Engineer: The target is the Activator of Hsp90 ATPase homologue 1/2-like C-terminal domain-containing protein from Bacillaceae.

Target sequence: MSESNVVQEIKKQATFHAPIEKVWKAVATSDGIAEWFMPNDFKSVEGHQFFIKSQFETSKCEVLTINEPKELSFTWGEFGWIVTFYLEEKEGKTEFTMVHSGWGIPDETIPGTSRTYQTTRNIMDNGWARLVDVSLRKVVERK

Starting binder sequence: MTREEVLKKIYKYIDKKLKKKPENYDYYRELLSKKIESYSDSDLKEMLEMFEVGFPLELVIKVFD

The predicted pose of the binder on its target:
Amino acid sequence: MSESNVVQEIKKQATFHAPIEKVWKAVATSDGIAEWFMPNDFKSVEGHQFFIKSQFETSKCEVLTINEPKELSFTWGEFGWIVTFYLEEKEGKTEFTMVHSGWGIPDETIPGTSRTYQTTRNIMDNGWARLVDVSLRKVVERK
Amino acid sequence: MTREEVLKKIYKYIDKKLKKKPENYDYYRELLSKKIESYSDSDLKEMLEMFEVGFPLELVIKVFD
Repeated sequence: MSESNVVQEIKKQATFHAPIEKVWKAVATSDGIAEWFMPNDFKSVEGHQFFIKSQFETSKCEVLTINEPKELSFTWGEFGWIVTFYLEEKEGKTEFTMVHSGWGIPDETIPGTSRTYQTTRNIMDNGWARLVDVSLRKVVERK
Repeated sequence: MTREEVLKKIYKYIDKKLKKKPENYDYYRELLSKKIESYSDSDLKEMLEMFEVGFPLELVIKVFD
């Protein structure tokens, strides 16, 4: 069935050579998230509103789901974007999944930008691959 | 697009962001240019694309760090 009228979500999976508690700390604490992603004032509380912010830029977010140590989700920005992390421990390693959902119609321009949902999704897909496989991996597999 | 043209566009984005916080401009500009000049042509194209869709400066640098 190919009649989906929205851009397909981004999904990135990785096996980390680290225990689930270490991976959870990296993705579900303010200090952890800041190390591989962005400075922020995240708190692990459903409904908590926070900002992903740096010296130069700010994005508004809200925590949607906390199911420690297995699942975290939050909104990113005001476009409807949702980022979800799933963790599962297997044989002393962590199976990690990131899902970035909330995309719009492929050819429509994202509000406040000059680019379509499809173009933005394709570029962010590459960016998420590097964030998960390089940046997050460095943090969680560090001794 | 040539490597030089890609670099010129990347620096335009970087300089636009750095001018918002000018107190450390020269330091950050020097540091980033040394890193960026060492990247492959394909990495530079990907970096430019990330800037063009609005990825934050620190995030783009972190991805390639």

Analyst: Every structure and binding outcome here is computed rather than measured.

Engineer: If E46L+F55Y+F64T were the only difference from the starting binder, would binding remain the same?

Analyst: Yes, it is predicted to stay about the same. In the starting binder, Glu46 forms a salt bridge with the target's Arg130, Phe64 leans on that arginine, and Phe55 meets the target's Met124. Leucine cannot keep the salt bridge, but this design's placement is too uncertain to show what replaces it. The starting binder remains the parent.

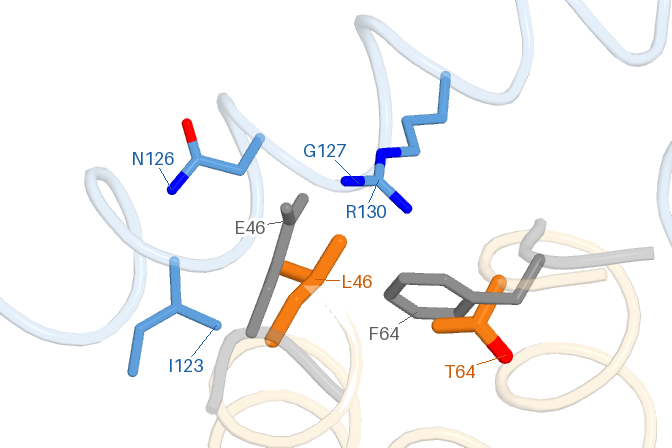
E46L and F64T near the target's Ile123, Asn126, Gly127 and Arg130, with old side chains gray, new ones orange and target residues blue. The close-ups each come from a single predicted structure, whose polar contacts are dashed; the discussion ignores those that don't recur across predictions.

Engineer: What's the binding verdict on E46F+M50L+K62R?

Analyst: Favorable: stronger predicted binding. Phe46 trades the salt bridge for a ring lying against the target's Asn126 and Arg130, while Leu50 only grazes the helix that carries them. Arg62 keeps lysine's hydrogen bond to the target's Glu35 backbone and adds one to Ala34, as suits a side chain with several donors. The binder's Phe64 loses its hold on Arg130. The mutations share the credit, and this becomes the parent.

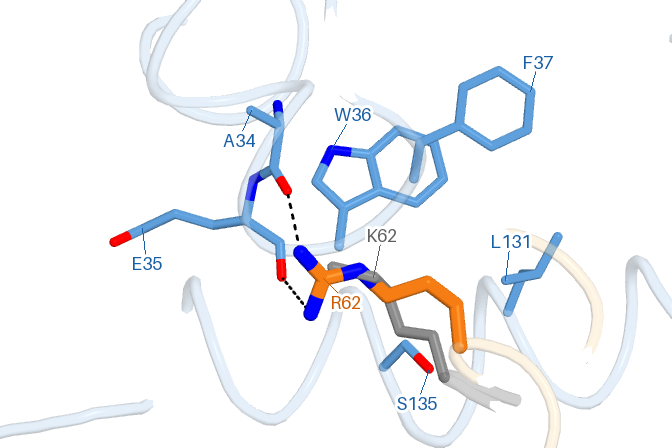
K62R beside the target's Ala34, Glu35, Trp36 and Ser135.

Engineer: Does L50Y+F55V+V63D cost us anything in binding?

Analyst: Yes, a great deal of predicted binding is lost, and no reliable pose emerges. Asp63 puts a charge where valine met the target's Arg130 and Leu131. Val55 may be too short to reach the target's Met124, and Tyr50 may crowd its Ile123 and Gly127. Any of these could be responsible, and none is kept.

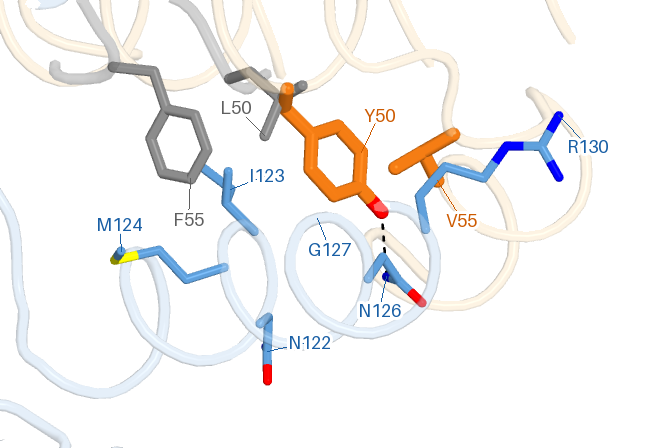
L50Y and F55V near the target's Ile123, Met124 and Gly127.

Engineer: Would binding be unchanged with Y13W+E49Y?

Analyst: No, it is predicted to fall sharply. The parent's Tyr13 has no lasting target contact, while Glu49, in helix 3, rests against the target's Ile123. A ring might fit poorly there, or tryptophan might disturb helix 1, but without a dependable pose I cannot tell. The parent stays.

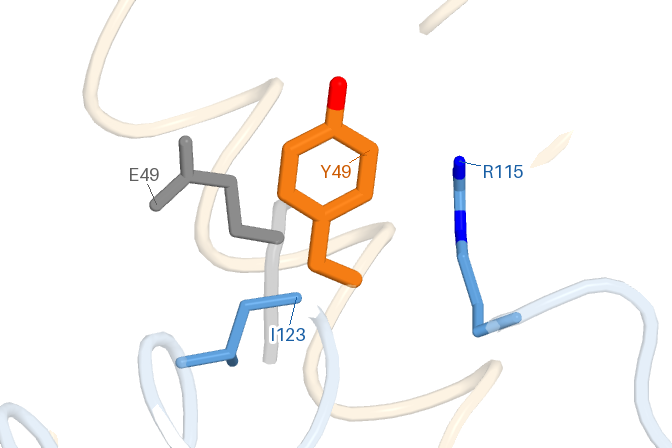
E49Y with the target's Arg115 and Ile123.

Engineer: What's the verdict on G54D+F55M?

Analyst: Favorable: binding is predicted to strengthen. Both sit in the loop between binder helices 3 and 4. Asp54, like the glycine, makes no consistent contact here, and Met55 takes over phenylalanine's contact with the target's Met124. Nearby, the binder's Leu50 settles against Ile123 and its Val63 reaches Gly127. Flexible methionine may let the surfaces fit more closely, though neither mutation is isolated. Both carry forward.

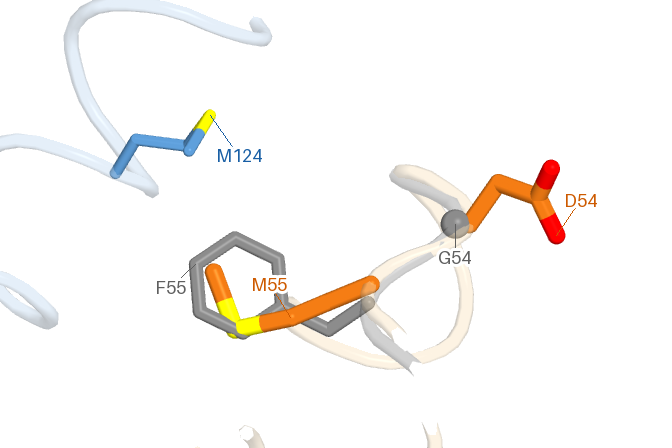
F55M and G54D beside the target's Met124.

Engineer: Is there a binding cost to L57H+F64K?

Analyst: Yes, a large predicted loss. Leu57, in helix 4, sits against the target's Phe56 and makes a backbone hydrogen bond to its Glu57. Histidine merely brushes the target's Gln55, and Lys64 gives up a faint contact with Arg130. The binder shifts, pulling its Lys17 and Lys21 off the target's Gln55–Glu57 loop. Losing a hydrophobic partner for Phe56 is a plausible cause. We keep the parent.

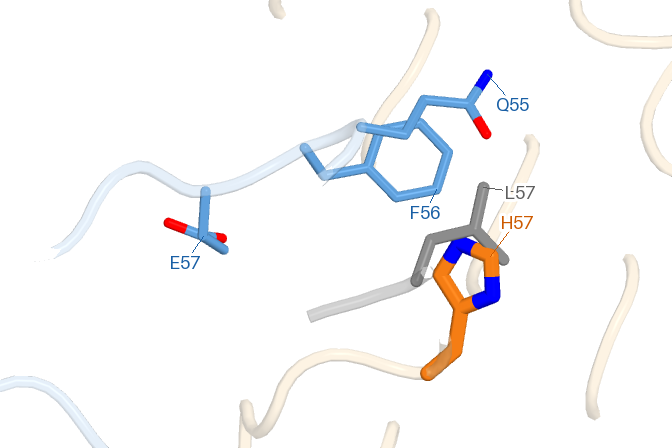
L57H next to the target's Gln55, Phe56 and Glu57.

Engineer: If L50M were the only difference from the parent, would binding remain the same?

Analyst: Yes, the prediction is essentially level. The restored methionine touches the target's Ile123 just as leucine does, and the binder's Val53 picks up a contact with Arg115. Either medium-sized hydrophobic side chain seems to serve, which hints that M50L was not the main source of the earlier gain. Leu50 stays.

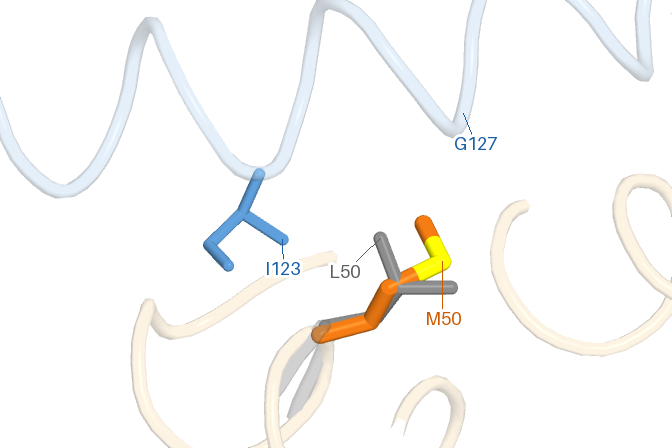
L50M near the target's Ile123 and Gly127.

Engineer: How does E58D come out?

Analyst: Indifferent: no real change in predicted binding. The binder's Glu58 touches the target's Met38, Ser54 and Phe56, with a hydrogen bond to the serine. The shorter aspartate keeps that bond and the Met38 contact, trades Phe56 for Pro39, and sits near the like charge of the target's Glu57. These differences apparently matter little or cancel, so Glu58 stays.

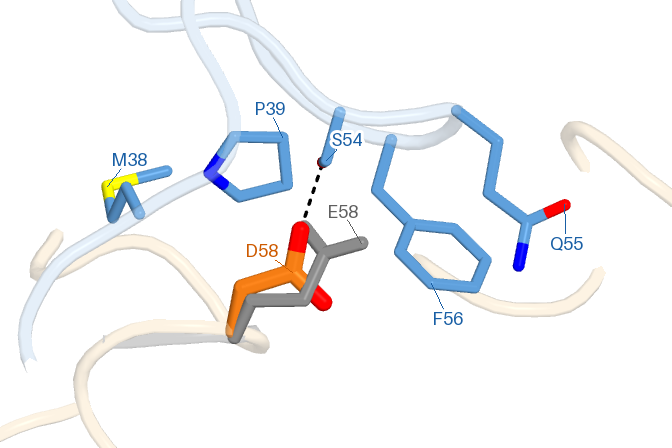
E58D among the target's Met38, Pro39, Ser54 and Phe56.

Engineer: Does K21V cost us any binding?

Analyst: No, it is predicted to gain binding. In the loop after binder helix 1, valine touches the same target residues as lysine, Gln55 and Phe56. A compact, uncharged side chain probably suits that aromatic ring better. Elsewhere, the binder's Glu58 gains contact with Pro39 but loses its hydrogen bond to Ser54, and its Leu50 slips off Ile123. This is the new parent.

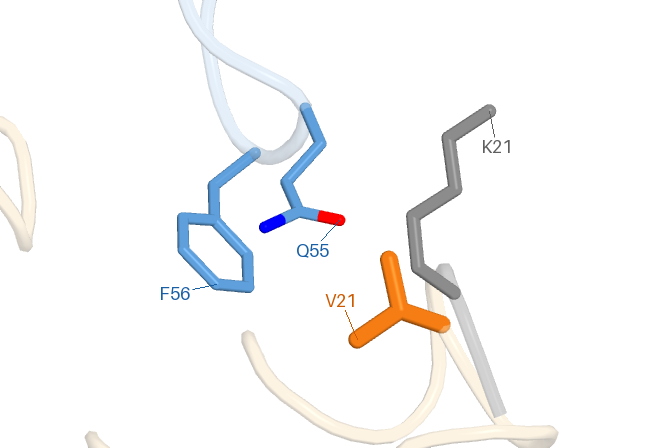
K21V against the target's Gln55 and Phe56.

Engineer: Would binding stay the same with E58Y?

Analyst: Yes, about the same in the prediction. Tyrosine keeps glutamate's contacts with the target's Met38 and Pro39, reaches Ser54, and makes a backbone hydrogen bond to Glu57. The binder's Arg62 also gains contacts with Glu35 and Leu131. The extra contacts bring no clear benefit, suggesting that position 58 tolerates different shapes. The parent is unchanged.

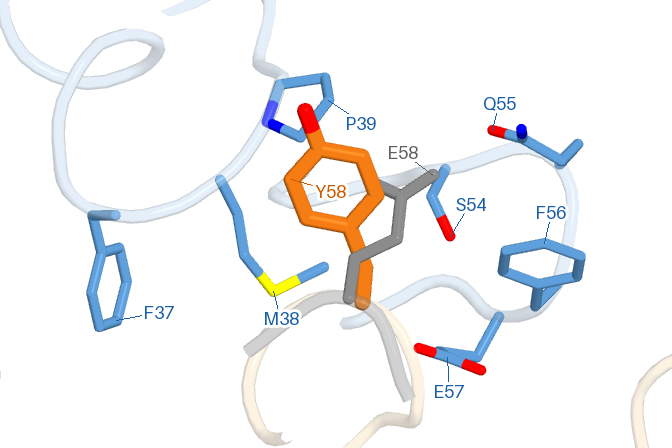
E58Y with the target's Met38, Pro39, Ser54 and Glu57.

Engineer: What's the binding verdict on V63I+F64I?

Analyst: Favorable: stronger modelled binding. At the end of helix 4, Ile63 keeps valine's contacts with the target's Arg130 and Leu131 and extends to Gly127, whose lack of a side chain may leave room for the extra carbon. Ile64 only skims Arg130, as phenylalanine does. The binder's Lys20 also gains contact with Phe56, Leu50 with Ile123, and Arg62 with the Glu35 backbone. The contacts point toward Ile63, but the mutations come as a pair and both join the parent.

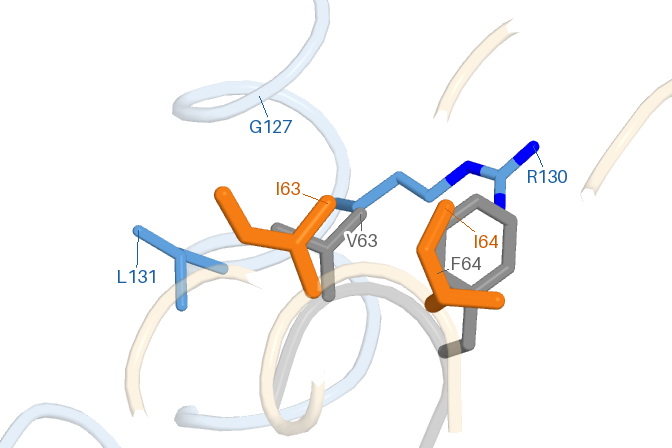
V63I and F64I beside the target's Gly127, Arg130 and Leu131.

Engineer: Do we give up any binding with E52F+L59Q?

Analyst: Yes, predicted binding drops steeply, with no trustworthy placement. The parent's Leu59, in helix 4, nestles among the target's Phe37, Met38, Trp76 and Leu131, a hydrophobic pocket likely to suit a polar amide poorly. The parent's Glu52 has a backbone hydrogen bond to the target's Arg115, and phenylalanine removes a negative charge near that arginine. Either could contribute, and both are dropped.

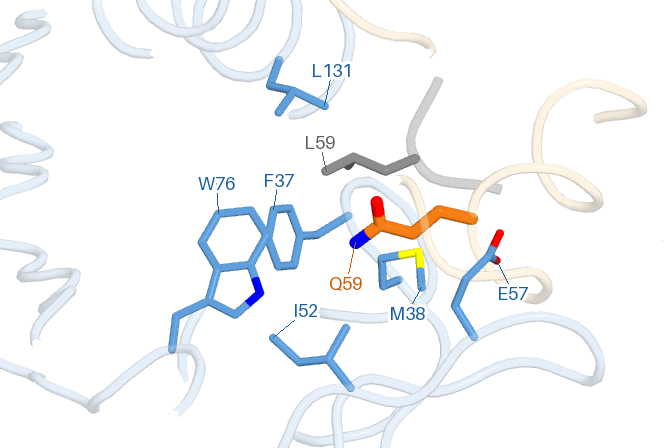
L59Q laid onto the parent's pose, among the target's Phe37, Met38, Trp76 and Leu131.

Engineer: With D54Y+R62I, would binding remain the same?

Analyst: No, it is expected to decrease greatly, and the pose is unresolved. The parent's Arg62 hydrogen-bonds to the backbone of the target's Ala34 and Glu35 while lying along Trp36 and Leu131. Isoleucine has neither that reach nor side-chain donors. Tyr54 also adds bulk where aspartate now meets the target's Thr113, so I cannot blame position 62 alone. The parent stands.

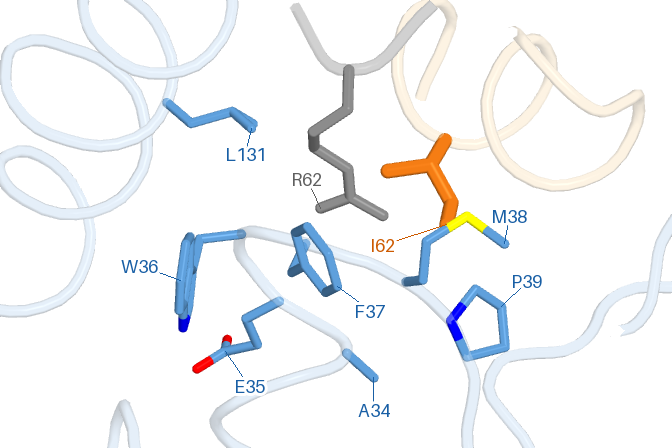
R62I laid onto the parent's pose, near the target's Ala34, Glu35, Trp36 and Leu131.

Engineer: What's the verdict on D54N+M55L?

Analyst: Indifferent: predicted binding hardly moves. Asn54 sits lightly by the target's Gly112 and Thr113, so aspartate's charge seems dispensable. Leu55 keeps methionine's contact with the target's Met124 and exchanges Trp81 for Trp76, staying in hydrophobic company. The binder's Glu52 still touches Arg115 but loses the backbone hydrogen bond. Neither mutation is adopted.

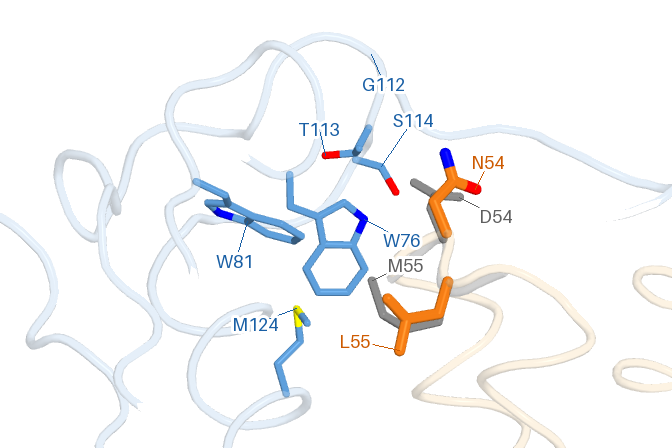
M55L and D54N with the target's Trp76, Trp81, Thr113 and Met124.

Engineer: Does V21A+E58R+I63L cost us anything?

Analyst: Yes, the predicted loss is large, although most contacts survive. Ala21 still meets the target's Gln55 and Phe56, Arg58 keeps Pro39 while trading Ser54 for Met38, and Leu63 stays by Gly127 and Leu131. Leu63 swaps packing against Arg130 for a backbone hydrogen bond. The binder's Lys20 loses its hydrogen bond to Phe56, and its Arg62 leaves Leu131. These changes don't clearly explain so large a drop. We stay with the parent.

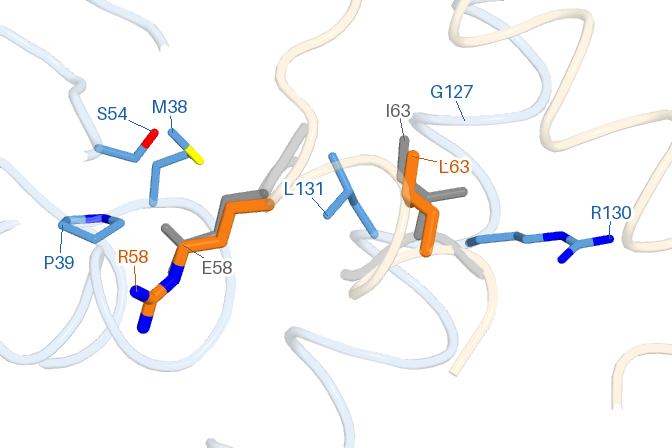
E58R and I63L near the target's Met38, Pro39, Gly127, Arg130 and Leu131.

Engineer: If K9R+L31E+I36L were the only difference, would binding remain the same?

Analyst: Yes, it is computed to be much the same. These positions, in binder helices 1 and 2, make no persistent target contact before or after, which probably explains the tolerance. The mutations are not carried forward.

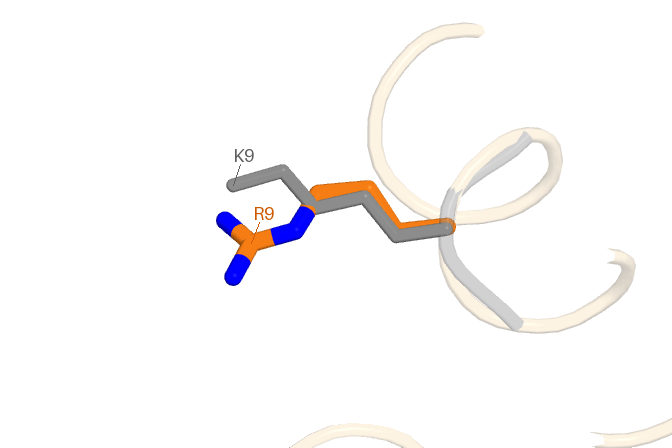
K9R, with no target residue close enough to be drawn.

Engineer: What's the binding verdict on L59K?

Analyst: Unfavorable: far weaker predicted binding, and no credible pose. Lysine replaces the leucine that occupies the target's pocket of Phe37, Met38, Trp76 and Leu131, where burying a charge should be costly. This mutation does the damage alone, which supports the suspicion that polar Gln59 hurt the earlier design. Leu59 stays.

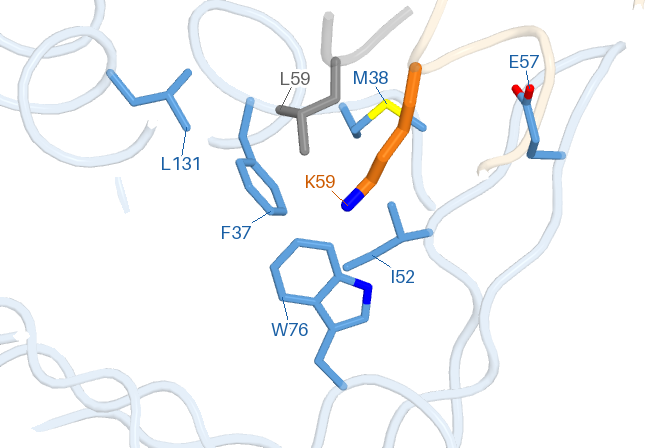
L59K laid onto the parent's pose, among the target's Phe37, Met38, Trp76 and Leu131.

Engineer: Does V21Q+L57Y cost us binding?

Analyst: Yes, a lot, by prediction. Gln21 keeps valine's contact with the target's Phe56 but loses Gln55. Tyr57 retains leucine's Phe56 contact and backbone hydrogen bond to Glu57. The binder's Lys20 comes away from Phe56 as its Lys17 moves in. Larger, more polar side chains may disturb the fit around that ring, though I cannot separate their effects. Neither is kept.

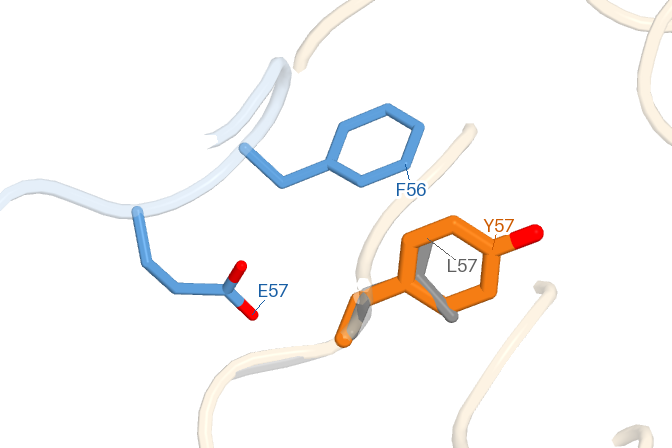
L57Y beside the target's Phe56 and Glu57.

Engineer: Which design is best overall?

Analyst: The one carrying K21V+E46F+M50L+G54D+F55M+K62R+V63I+F64I. It is predicted to bind far better than the start, with a confidently modelled interface.

Its sequence: MTREEVLKKIYKYIDKKLKKVPENYDYYRELLSKKIESYSDSDLKFMLELFEVDMPLELVIRIID

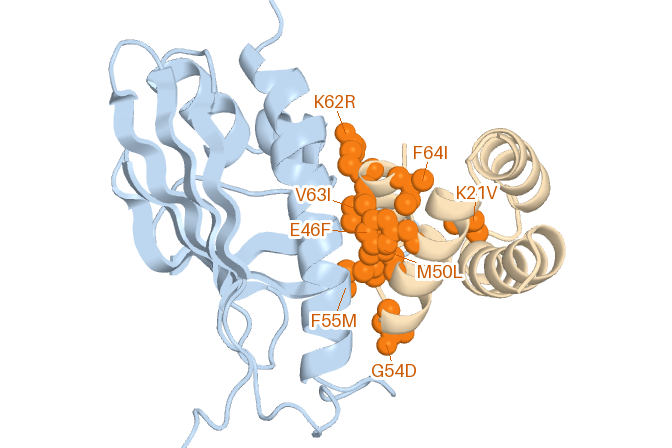
The final complex, with the target pale blue, the binder pale orange and side chains that differ from the start as orange spheres.

Engineer: What does this target want from a binder?

Analyst: The predictions favor a hydrophobic center, with the binder's Leu59 in the pocket of Phe37, Met38, Trp76 and Leu131, and methionine or leucine at position 55 against Met124. They favor compact hydrophobic residues around the target's Phe56, namely Val21 and Leu57 alongside Leu18. Along the target helix from Ile123 to Leu131, they favor the binder's Phe46, Ile63, and leucine or methionine at 50.

At the edges, the best design uses Arg62 to donate hydrogen bonds to the target's Ala34 and Glu35 backbone, and pairs Lys17 with the target's Glu57 and Asp43 with its Arg130. Binder position 58 accepts glutamate, aspartate or tyrosine, and position 54 aspartate or asparagine.

The clearest thing to avoid is a charge such as lysine at 59. The predictions also disfavor glutamine there, polar rings at 57, aspartate at 63, isoleucine at 62, and tyrosine at 49, 50 or 54, though each of those appears only alongside other mutations.